Client: My starting design is a nanobody against small ribosomal subunit protein uS5 from Campylobacter jejuni. How does it sit?

Target: MEKYNREEFEEVIVDIGRVTKVVKGGRRFRFTALVIVGNRKGLVGVGYGKAKEVPDAIRKAVDDAFKNIVEVKTKGSTIAHDVEVKYNASRILLKPASEGTGVIAGGSTRPIVELAGIKDILTKSLGSNNSANVVRATIKALTMLKG

Starting nanobody: EVQLVESGGGVVQPGGSLRLSCAASGFTYPDAFEYWYRQAAGIERELIASINPFGKTDYVDSVKGRFTISRDNSENTMYLQMNSLRAEDTGLYYCARLDFRLVGGWIYLIPDGYYWGQGTLVTVSS

Backbone model:
Amino acid sequence: MEKYNREEFEEVIVDIGRVTKVVKGGRRFRFTALVIVGNRKGLVGVGYGKAKEVPDAIRKAVDDAFKNIVEVKTKGSTIAHDVEVKYNASRILLKPASEGTGVIAGGSTRPIVELAGIKDILTKSLGSNNSANVVRATIKALTMLKG
Amino acid sequence: EVQLVESGGGVVQPGGSLRLSCAASGFTYPDAFEYWYRQAAGIERELIASINPFGKTDYVDSVKGRFTISRDNSENTMYLQMNSLRAEDTGLYYCARLDFRLVGGWIYLIPDGYYWGQGTLVTVSS
């Protein structure tokens, strides 16, 4: 039984890549996919998938994202307080913004806060711009919101 | 429904060239990630080349420098130019397409938006 109705969610590709797997007798590679899912109503998730073919990697990433949905506690159209987090070499700062400000975000932070349903927020990415780290840092920051 | 039709396969001698085509139809959105795979007898299907929606290409080492993937968006057709063909290139060549919707500069997935062609046979033999 599915915990979430996936038709209520949008799914955004952050990255499609390749990795090499060393096996007996040579080298194989796999596709990787990093995906964000969100319903714009406080639920957002990030998932990672690996497979021999791109569509399978994406399907696995989407499945993984739905296993890792987090609830984002907002205050009206924005967030209640500043949050700064680090994930590996990436640092993300989130700050409340007044109604009408919009989403001030660059890179992979933007789709995450938008898919979480945040309408007004200031964000800053400090340090590495690696998409996977930025996404993980942003999700971690969103989970620290207390409402 | 989205359909992909490969063509251009055939029999060539080692060192020869072929140009494969993959004609796409029935899609709602024009942008896609596109791929060429091949499958030799007794071997798993493997990626050989890809082209992203912005024209960036990528190749596996075994074909790099010999094969060129390209796309003509006005004809909805992707190509694979194969030069300096070797016996090891013999196999069934498939194209694949991943559709998406571009919103605000971000790639949104379309449910069940990935498709395969039926394949075109390439035989490299003397």

Consultant: Its CDR3 loop runs along a target strand, pairing backbone to backbone with Glu11 and Ile13. CDR1 and framework residues cover the target's hydrophobic Ile16, Phe29, Phe31 and Val54, while salt bridges reach its Arg18, Lys52 and Glu53. Numbering is sequential along each chain, not by an antibody scheme. All structures and shifts in binding here are predictions, not measurements.

Client: What happens with isoleucine 107 to valine and leucine 109 to proline?

Consultant: These make the backbone hydrogen bonds to target Ile13 and Glu11, and Leu109 also touches target Ile58. The pair ranks worse, with no reliable pose. Proline lacks a backbone NH and may disrupt the pairing, though its effect isn't separated from valine's.

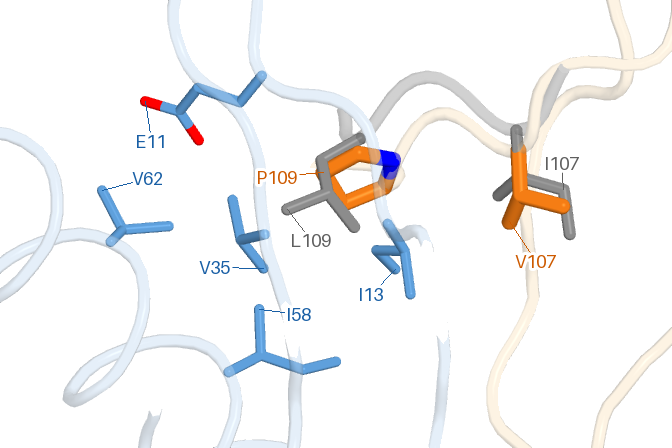
Leucine 109 to proline and isoleucine 107 to valine, old side chains gray and new ones orange, with target Glu11, Ile13 and Ile58 in blue. In every panel, a dashed line is a polar contact in that particular model; the text counts only contacts that most of the models share.

Client: And leucine 98 to arginine?

Consultant: Leu98, in CDR3, rests against target Ile58. The change is predicted to impair binding. Arginine's placement is uncertain, but a long, charged side chain probably suits this hydrophobic spot poorly.

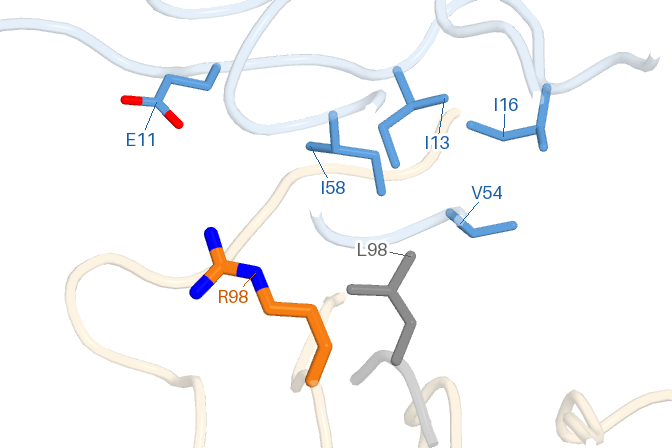
Leucine 98 to arginine, with target Ile13, Val54 and Ile58.

Client: How about isoleucine 107 to tryptophan with tyrosine 108 to histidine?

Consultant: Ile107 lies against target Ile13, while Tyr108 contacts target Glu10 and Val12 and hydrogen-bonds to Arg40. This round ranks about level with the start, which stays the best design so far. There is no dependable structure to explain why.

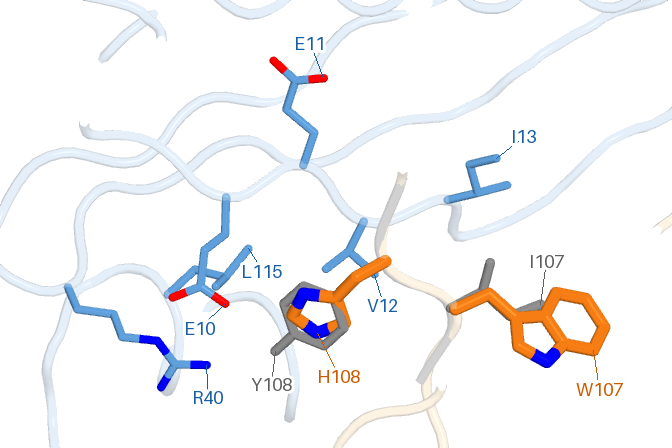
Tyrosine 108 to histidine and isoleucine 107 to tryptophan, with target Glu10, Val12, Ile13 and Arg40.

Client: What about phenylalanine 33 to methionine and aspartate 58 to glutamate?

Consultant: Phe33 in CDR1 covers target Ile16, and Asp58 in CDR2 forms a salt bridge with target Arg18. The calculation disfavors the pair and leaves its contacts unresolved. Losing the ring or lengthening the acid could each be responsible.

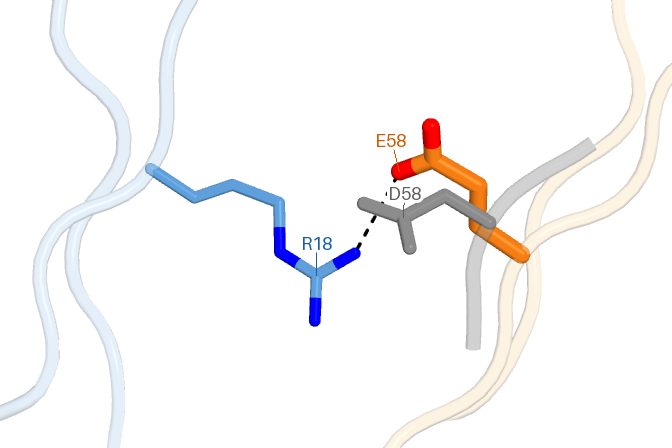
Aspartate 58 to glutamate, with target Arg18.

Client: Suppose we combine glutamate 34 to lysine, isoleucine 107 to valine and tyrosine 114 to phenylalanine?

Consultant: Glu34 in CDR1 has no consistent target contact. In CDR3, Ile107 pairs with target Ile13 and Tyr114 leans on target Pro55. Predicted binding is about unchanged, so nothing is kept. The pose is uncertain, and the changes could be individually neutral or cancel out.

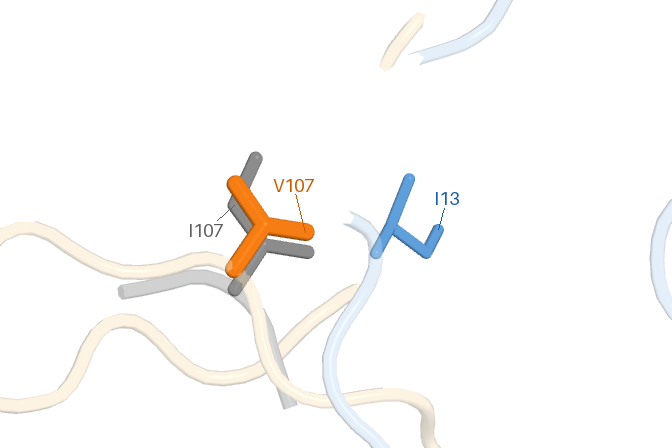
Isoleucine 107 to valine, with target Ile13.

Client: What does tyrosine 108 to leucine do?

Consultant: It removes the ring lying over target Glu10 and Val12 and the hydrogen bond to Arg40. The variant ranks worse. Its contacts can't be assigned confidently, but leucine presumably replaces neither the flat surface nor the polar group.

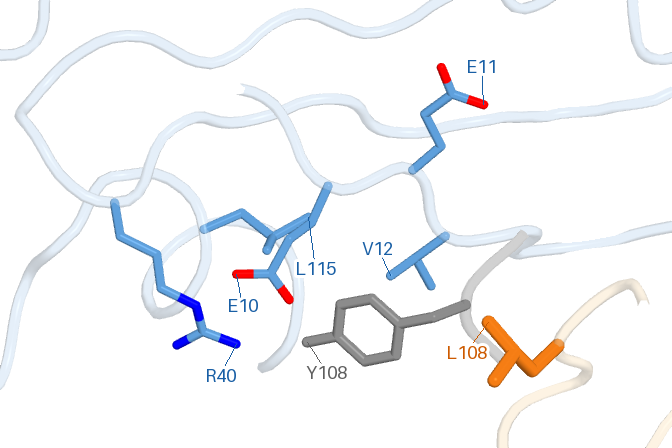
Tyrosine 108 to leucine, with target Glu10, Val12 and Arg40.

Client: And tyrosine 114 to phenylalanine by itself?

Consultant: Tyr114 touches target Pro55, in a helix. This change is favored by the calculation and gives the new best design so far. Phe114 reaches target Val54 as well as Pro55. Binder Tyr35 gains target Phe31, while binder Arg45 and Trp116 lose target Glu53. A ring without a hydroxyl probably suits this nonpolar patch better, and its earlier companions may have masked the benefit.

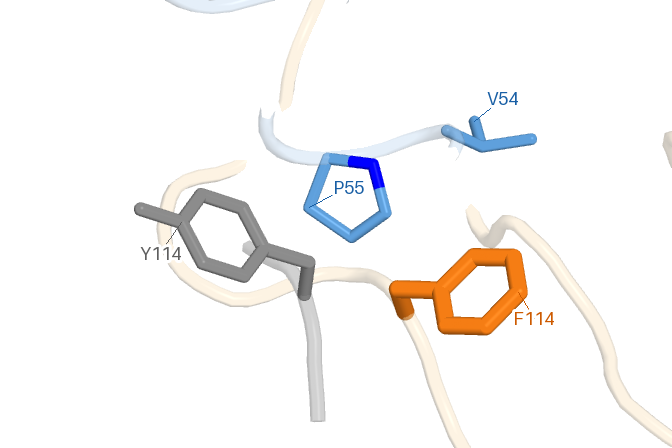
Tyrosine 114 to phenylalanine, with target Val54 and Pro55.

Client: From there, what about leucine 98 to tryptophan, tyrosine 108 to leucine and phenylalanine 114 to methionine?

Consultant: Leu98 and Phe114 cover the target helix at Val54, Pro55 and Ile58, while Tyr108 meets target Glu10, Val12 and Arg40. The combination ranks far worse and yields no trustworthy pose. Leu108 is already disfavored alone, and crowding at 98 or losing the ring at 114 may add to the cost.

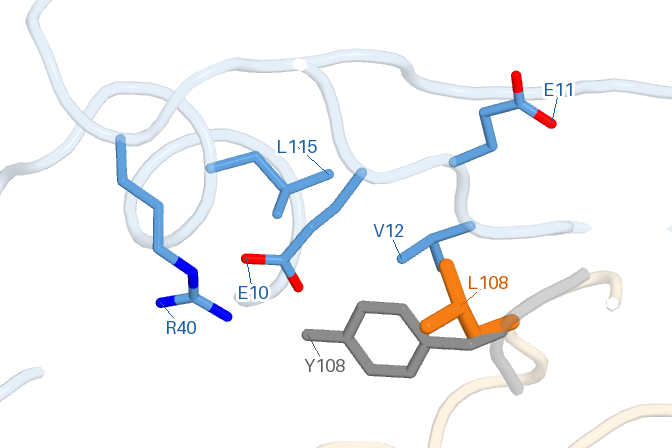
Tyrosine 108 to leucine, with target Glu10, Val12 and Arg40.

Client: How does aspartate 58 to tryptophan fare?

Consultant: Asp58 pairs its charge with target Arg18. The calculation has no clear preference, so aspartate stays. Trp58 lies against target Arg18 and Phe29, and that arginine trades a hydrogen bond with binder Tyr59's backbone for one with binder Ser50. The new contacts may offset the lost salt bridge.

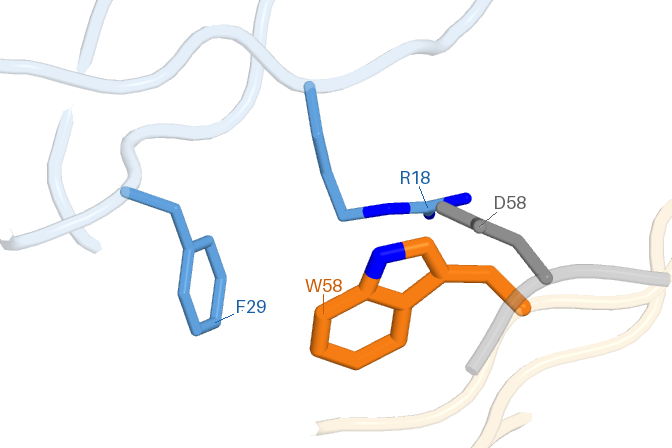
Aspartate 58 to tryptophan, with target Arg18 and Phe29.

Client: What of phenylalanine 33 to tyrosine, tryptophan 106 to methionine and isoleucine 107 to valine?

Consultant: Phe33 touches target Ile16, Trp106 in CDR3 sits on target Val12 and Pro111, and Ile107 pairs with target Ile13. Together the changes are predicted to improve binding greatly, and all are carried forward. Tyr33 and Val107 keep the old contacts, while Met106 adds target Arg110, Glu114 and Leu115. A flexible chain may fit between strand and helix better than a bulky ring, though this round alone can't assign credit.

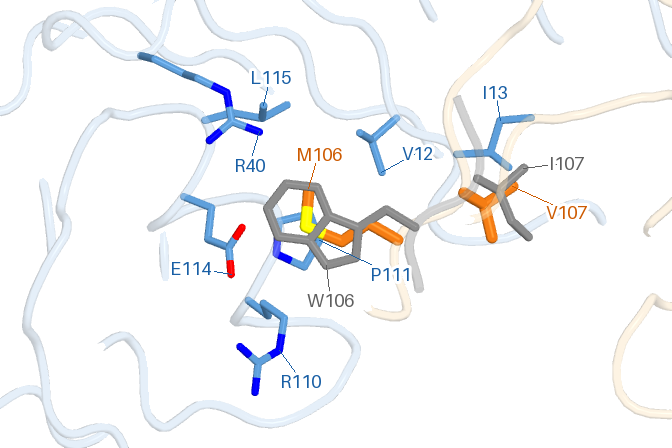
Tryptophan 106 to methionine and isoleucine 107 to valine, with target Val12, Ile13, Pro111 and Leu115.

Client: And tyrosine 59 to lysine, glycine 104 to tyrosine and methionine 106 to lysine?

Consultant: Tyr59 in CDR2 bonds through its backbone to target Arg18, Gly104 in CDR3 grazes target Arg110, and Met106 lies between target Val12 and the Pro111 helix. This set is strongly disfavored by the calculation. Contacts at 59 and 104 persist, but binder Tyr37 and Val60 lose target Glu53 and Phe29, respectively. Lys106 forms a salt bridge with target Glu114, yet loses Arg110 and Leu115 and approaches the positive Arg40. Repulsion and poorer packing may contribute, alongside the other changes.

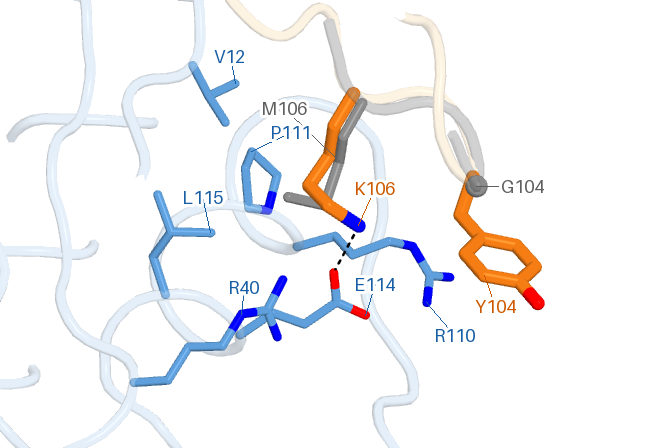
Methionine 106 to lysine and glycine 104 to tyrosine, with target Arg40, Arg110 and Glu114.

Client: What follows from tyrosine 33 to valine, tyrosine 35 to methionine and tyrosine 59 to glutamine?

Consultant: In CDR1, Tyr33 covers target Ile16 and Tyr35 covers target Phe31 and Val54. Tyr59 has its backbone bond to target Arg18. The result ranks far worse. The binder can't be placed with confidence, but removing these rings plausibly leaves the hydrophobic face poorly covered.

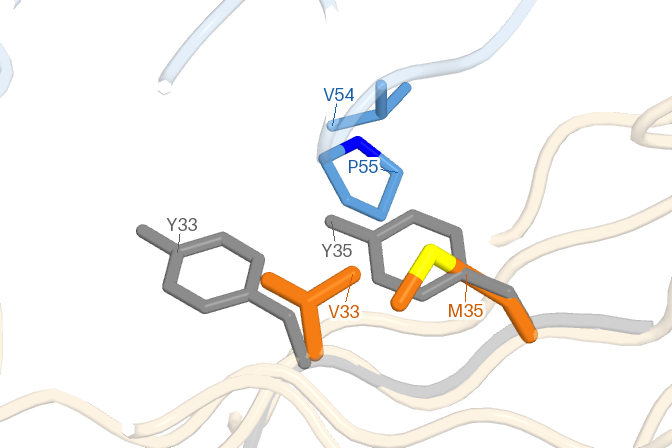
Tyrosine 35 to methionine and tyrosine 33 to valine, the old binder overlaid on the new pose, with target Val54 and Pro55.

Client: What about methionine 106 to tryptophan alone?

Consultant: Met106 contacts target Val12, Arg110, Pro111, Glu114 and Leu115. Restoring tryptophan is predicted to impair binding greatly. It keeps target Val12 and Pro111 but exchanges the rest for Gly107 and Ser108. Elsewhere, binder Tyr33 and Tyr108 gain contacts while Val60 and Leu109 lose some. This isolates position 106, suggesting that the ring fits less well and that methionine supplies much of the earlier gain.

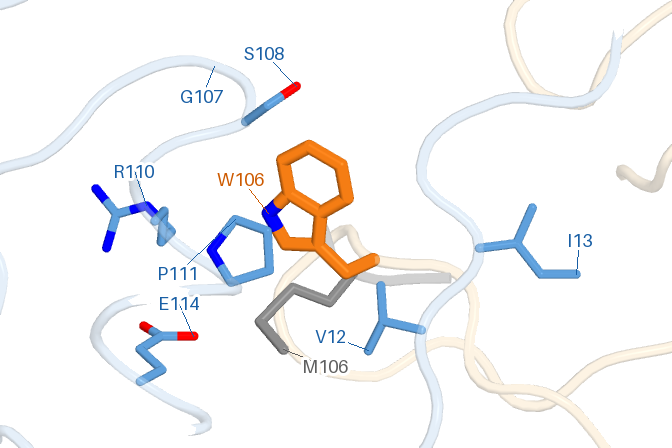
Methionine 106 to tryptophan, with target Val12, Gly107, Ser108 and Pro111.

Client: And phenylalanine 100 to valine with methionine 106 to leucine?

Consultant: Phe100 in CDR3 has no stable target contact, while Met106 spans target Val12 and the neighboring helix. The pair ranks far better and becomes the best design so far. Val100 only brushes target Ile13, which binder Tyr33 now also contacts. Leu106 keeps target Val12, Arg110 and Pro111 but not Glu114 or Leu115, so contacts alone don't explain the gain. Leucine's lower flexibility or a better-seated loop with valine might.

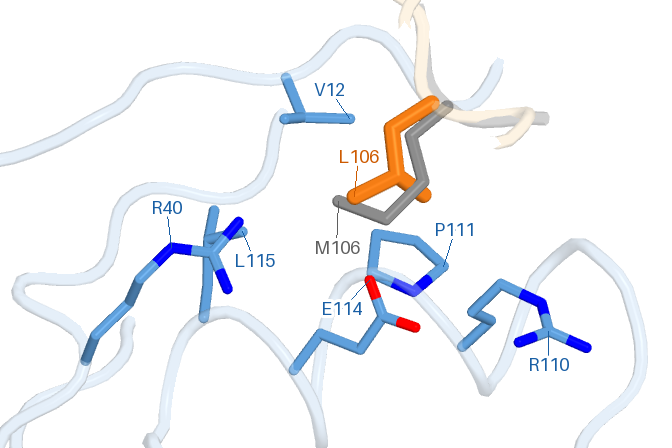
Methionine 106 to leucine, with target Val12, Arg110 and Pro111.

Client: How about phenylalanine 114 to isoleucine?

Consultant: Phe114 covers target Val54 and Pro55. The calculation strongly disfavors the change. Ile114 retains only Pro55, binder Leu47 shifts from target Phe29 to Arg18, and binder Arg45 regains its salt bridge with target Glu53. The shorter, branched side chain probably can't span the patch as the ring does.

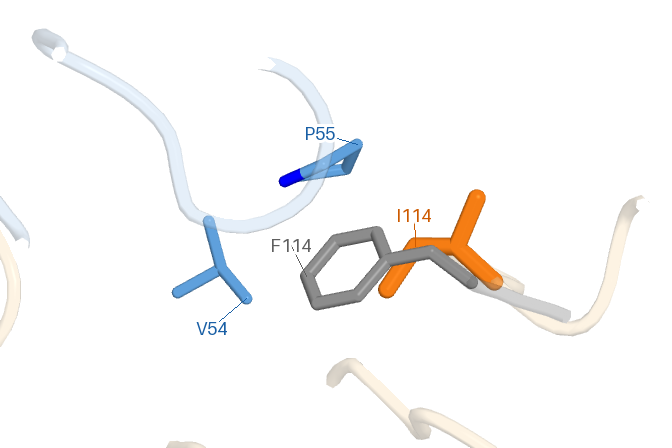
Phenylalanine 114 to isoleucine, with target Val54 and Pro55.

Client: And leucine 98 to isoleucine?

Consultant: Leu98 sits against target Ile58. Its isomer ranks far worse. Ile98 touches target Pro55 as well as Ile58, and binder Tyr37 and Glu44 gain contacts around target Lys52 to Val54. However, binder Tyr37, Leu47 and Leu106 lose target Phe31, Phe29 and Val12, respectively. Branching nearer the backbone may tilt the binder toward that helix and away from the strands.

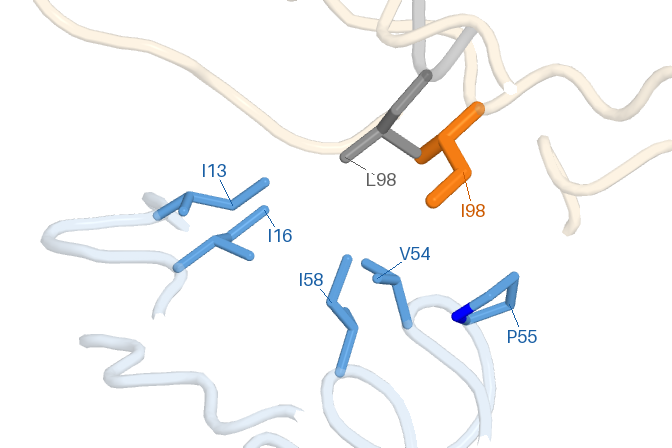
Leucine 98 to isoleucine, with target Val54, Pro55 and Ile58.

Client: Which design comes out best overall?

Consultant: The one that differs from the start by Tyr33, Val100, Leu106, Val107 and Phe114. It ranks far better than the start, and its interface is confidently predicted.

Final nanobody: EVQLVESGGGVVQPGGSLRLSCAASGFTYPDAYEYWYRQAAGIERELIASINPFGKTDYVDSVKGRFTISRDNSENTMYLQMNSLRAEDTGLYYCARLDVRLVGGLVYLIPDGFYWGQGTLVTVSS

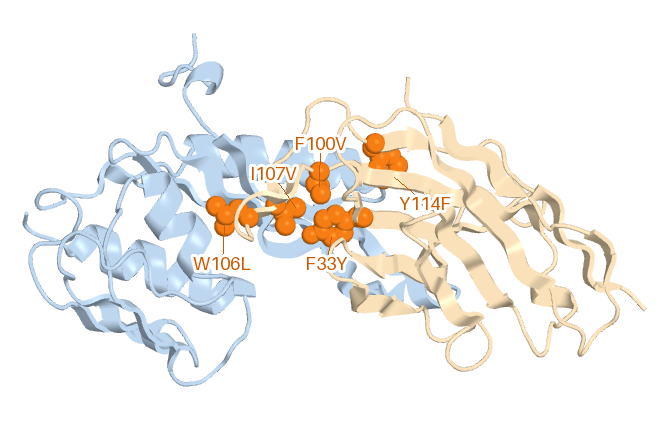
The whole final complex, target pale blue and binder pale orange, with side chains that differ from the start as orange spheres.

Client: So what does this target want from a binder?

Consultant: The predictions favor backbone pairing from binder positions 107 and 109 to target Ile13 and Glu11, surrounded by closely fitted hydrophobic side chains. They favor leucine or methionine at 106 against target Val12 and Pro111, leucine at 98 against target Ile58, and phenylalanine at 114 across target Val54 and Pro55. The best design also has Tyr108 reaching target Arg40, and rings at 33, 35 and 37 over the hydrophobic face. Position 58 is more forgiving, accepting aspartate or tryptophan beside target Arg18.

The calculation disfavors tryptophan at 106, arginine or isoleucine at 98, leucine at 108 and isoleucine at 114. Proline at 109, lysine at 106 and loss of the CDR1 rings also look worth avoiding, though that evidence comes only from combined changes. At these hydrophobic sites, predicted binding depends on a side chain's shape as well as its being nonpolar.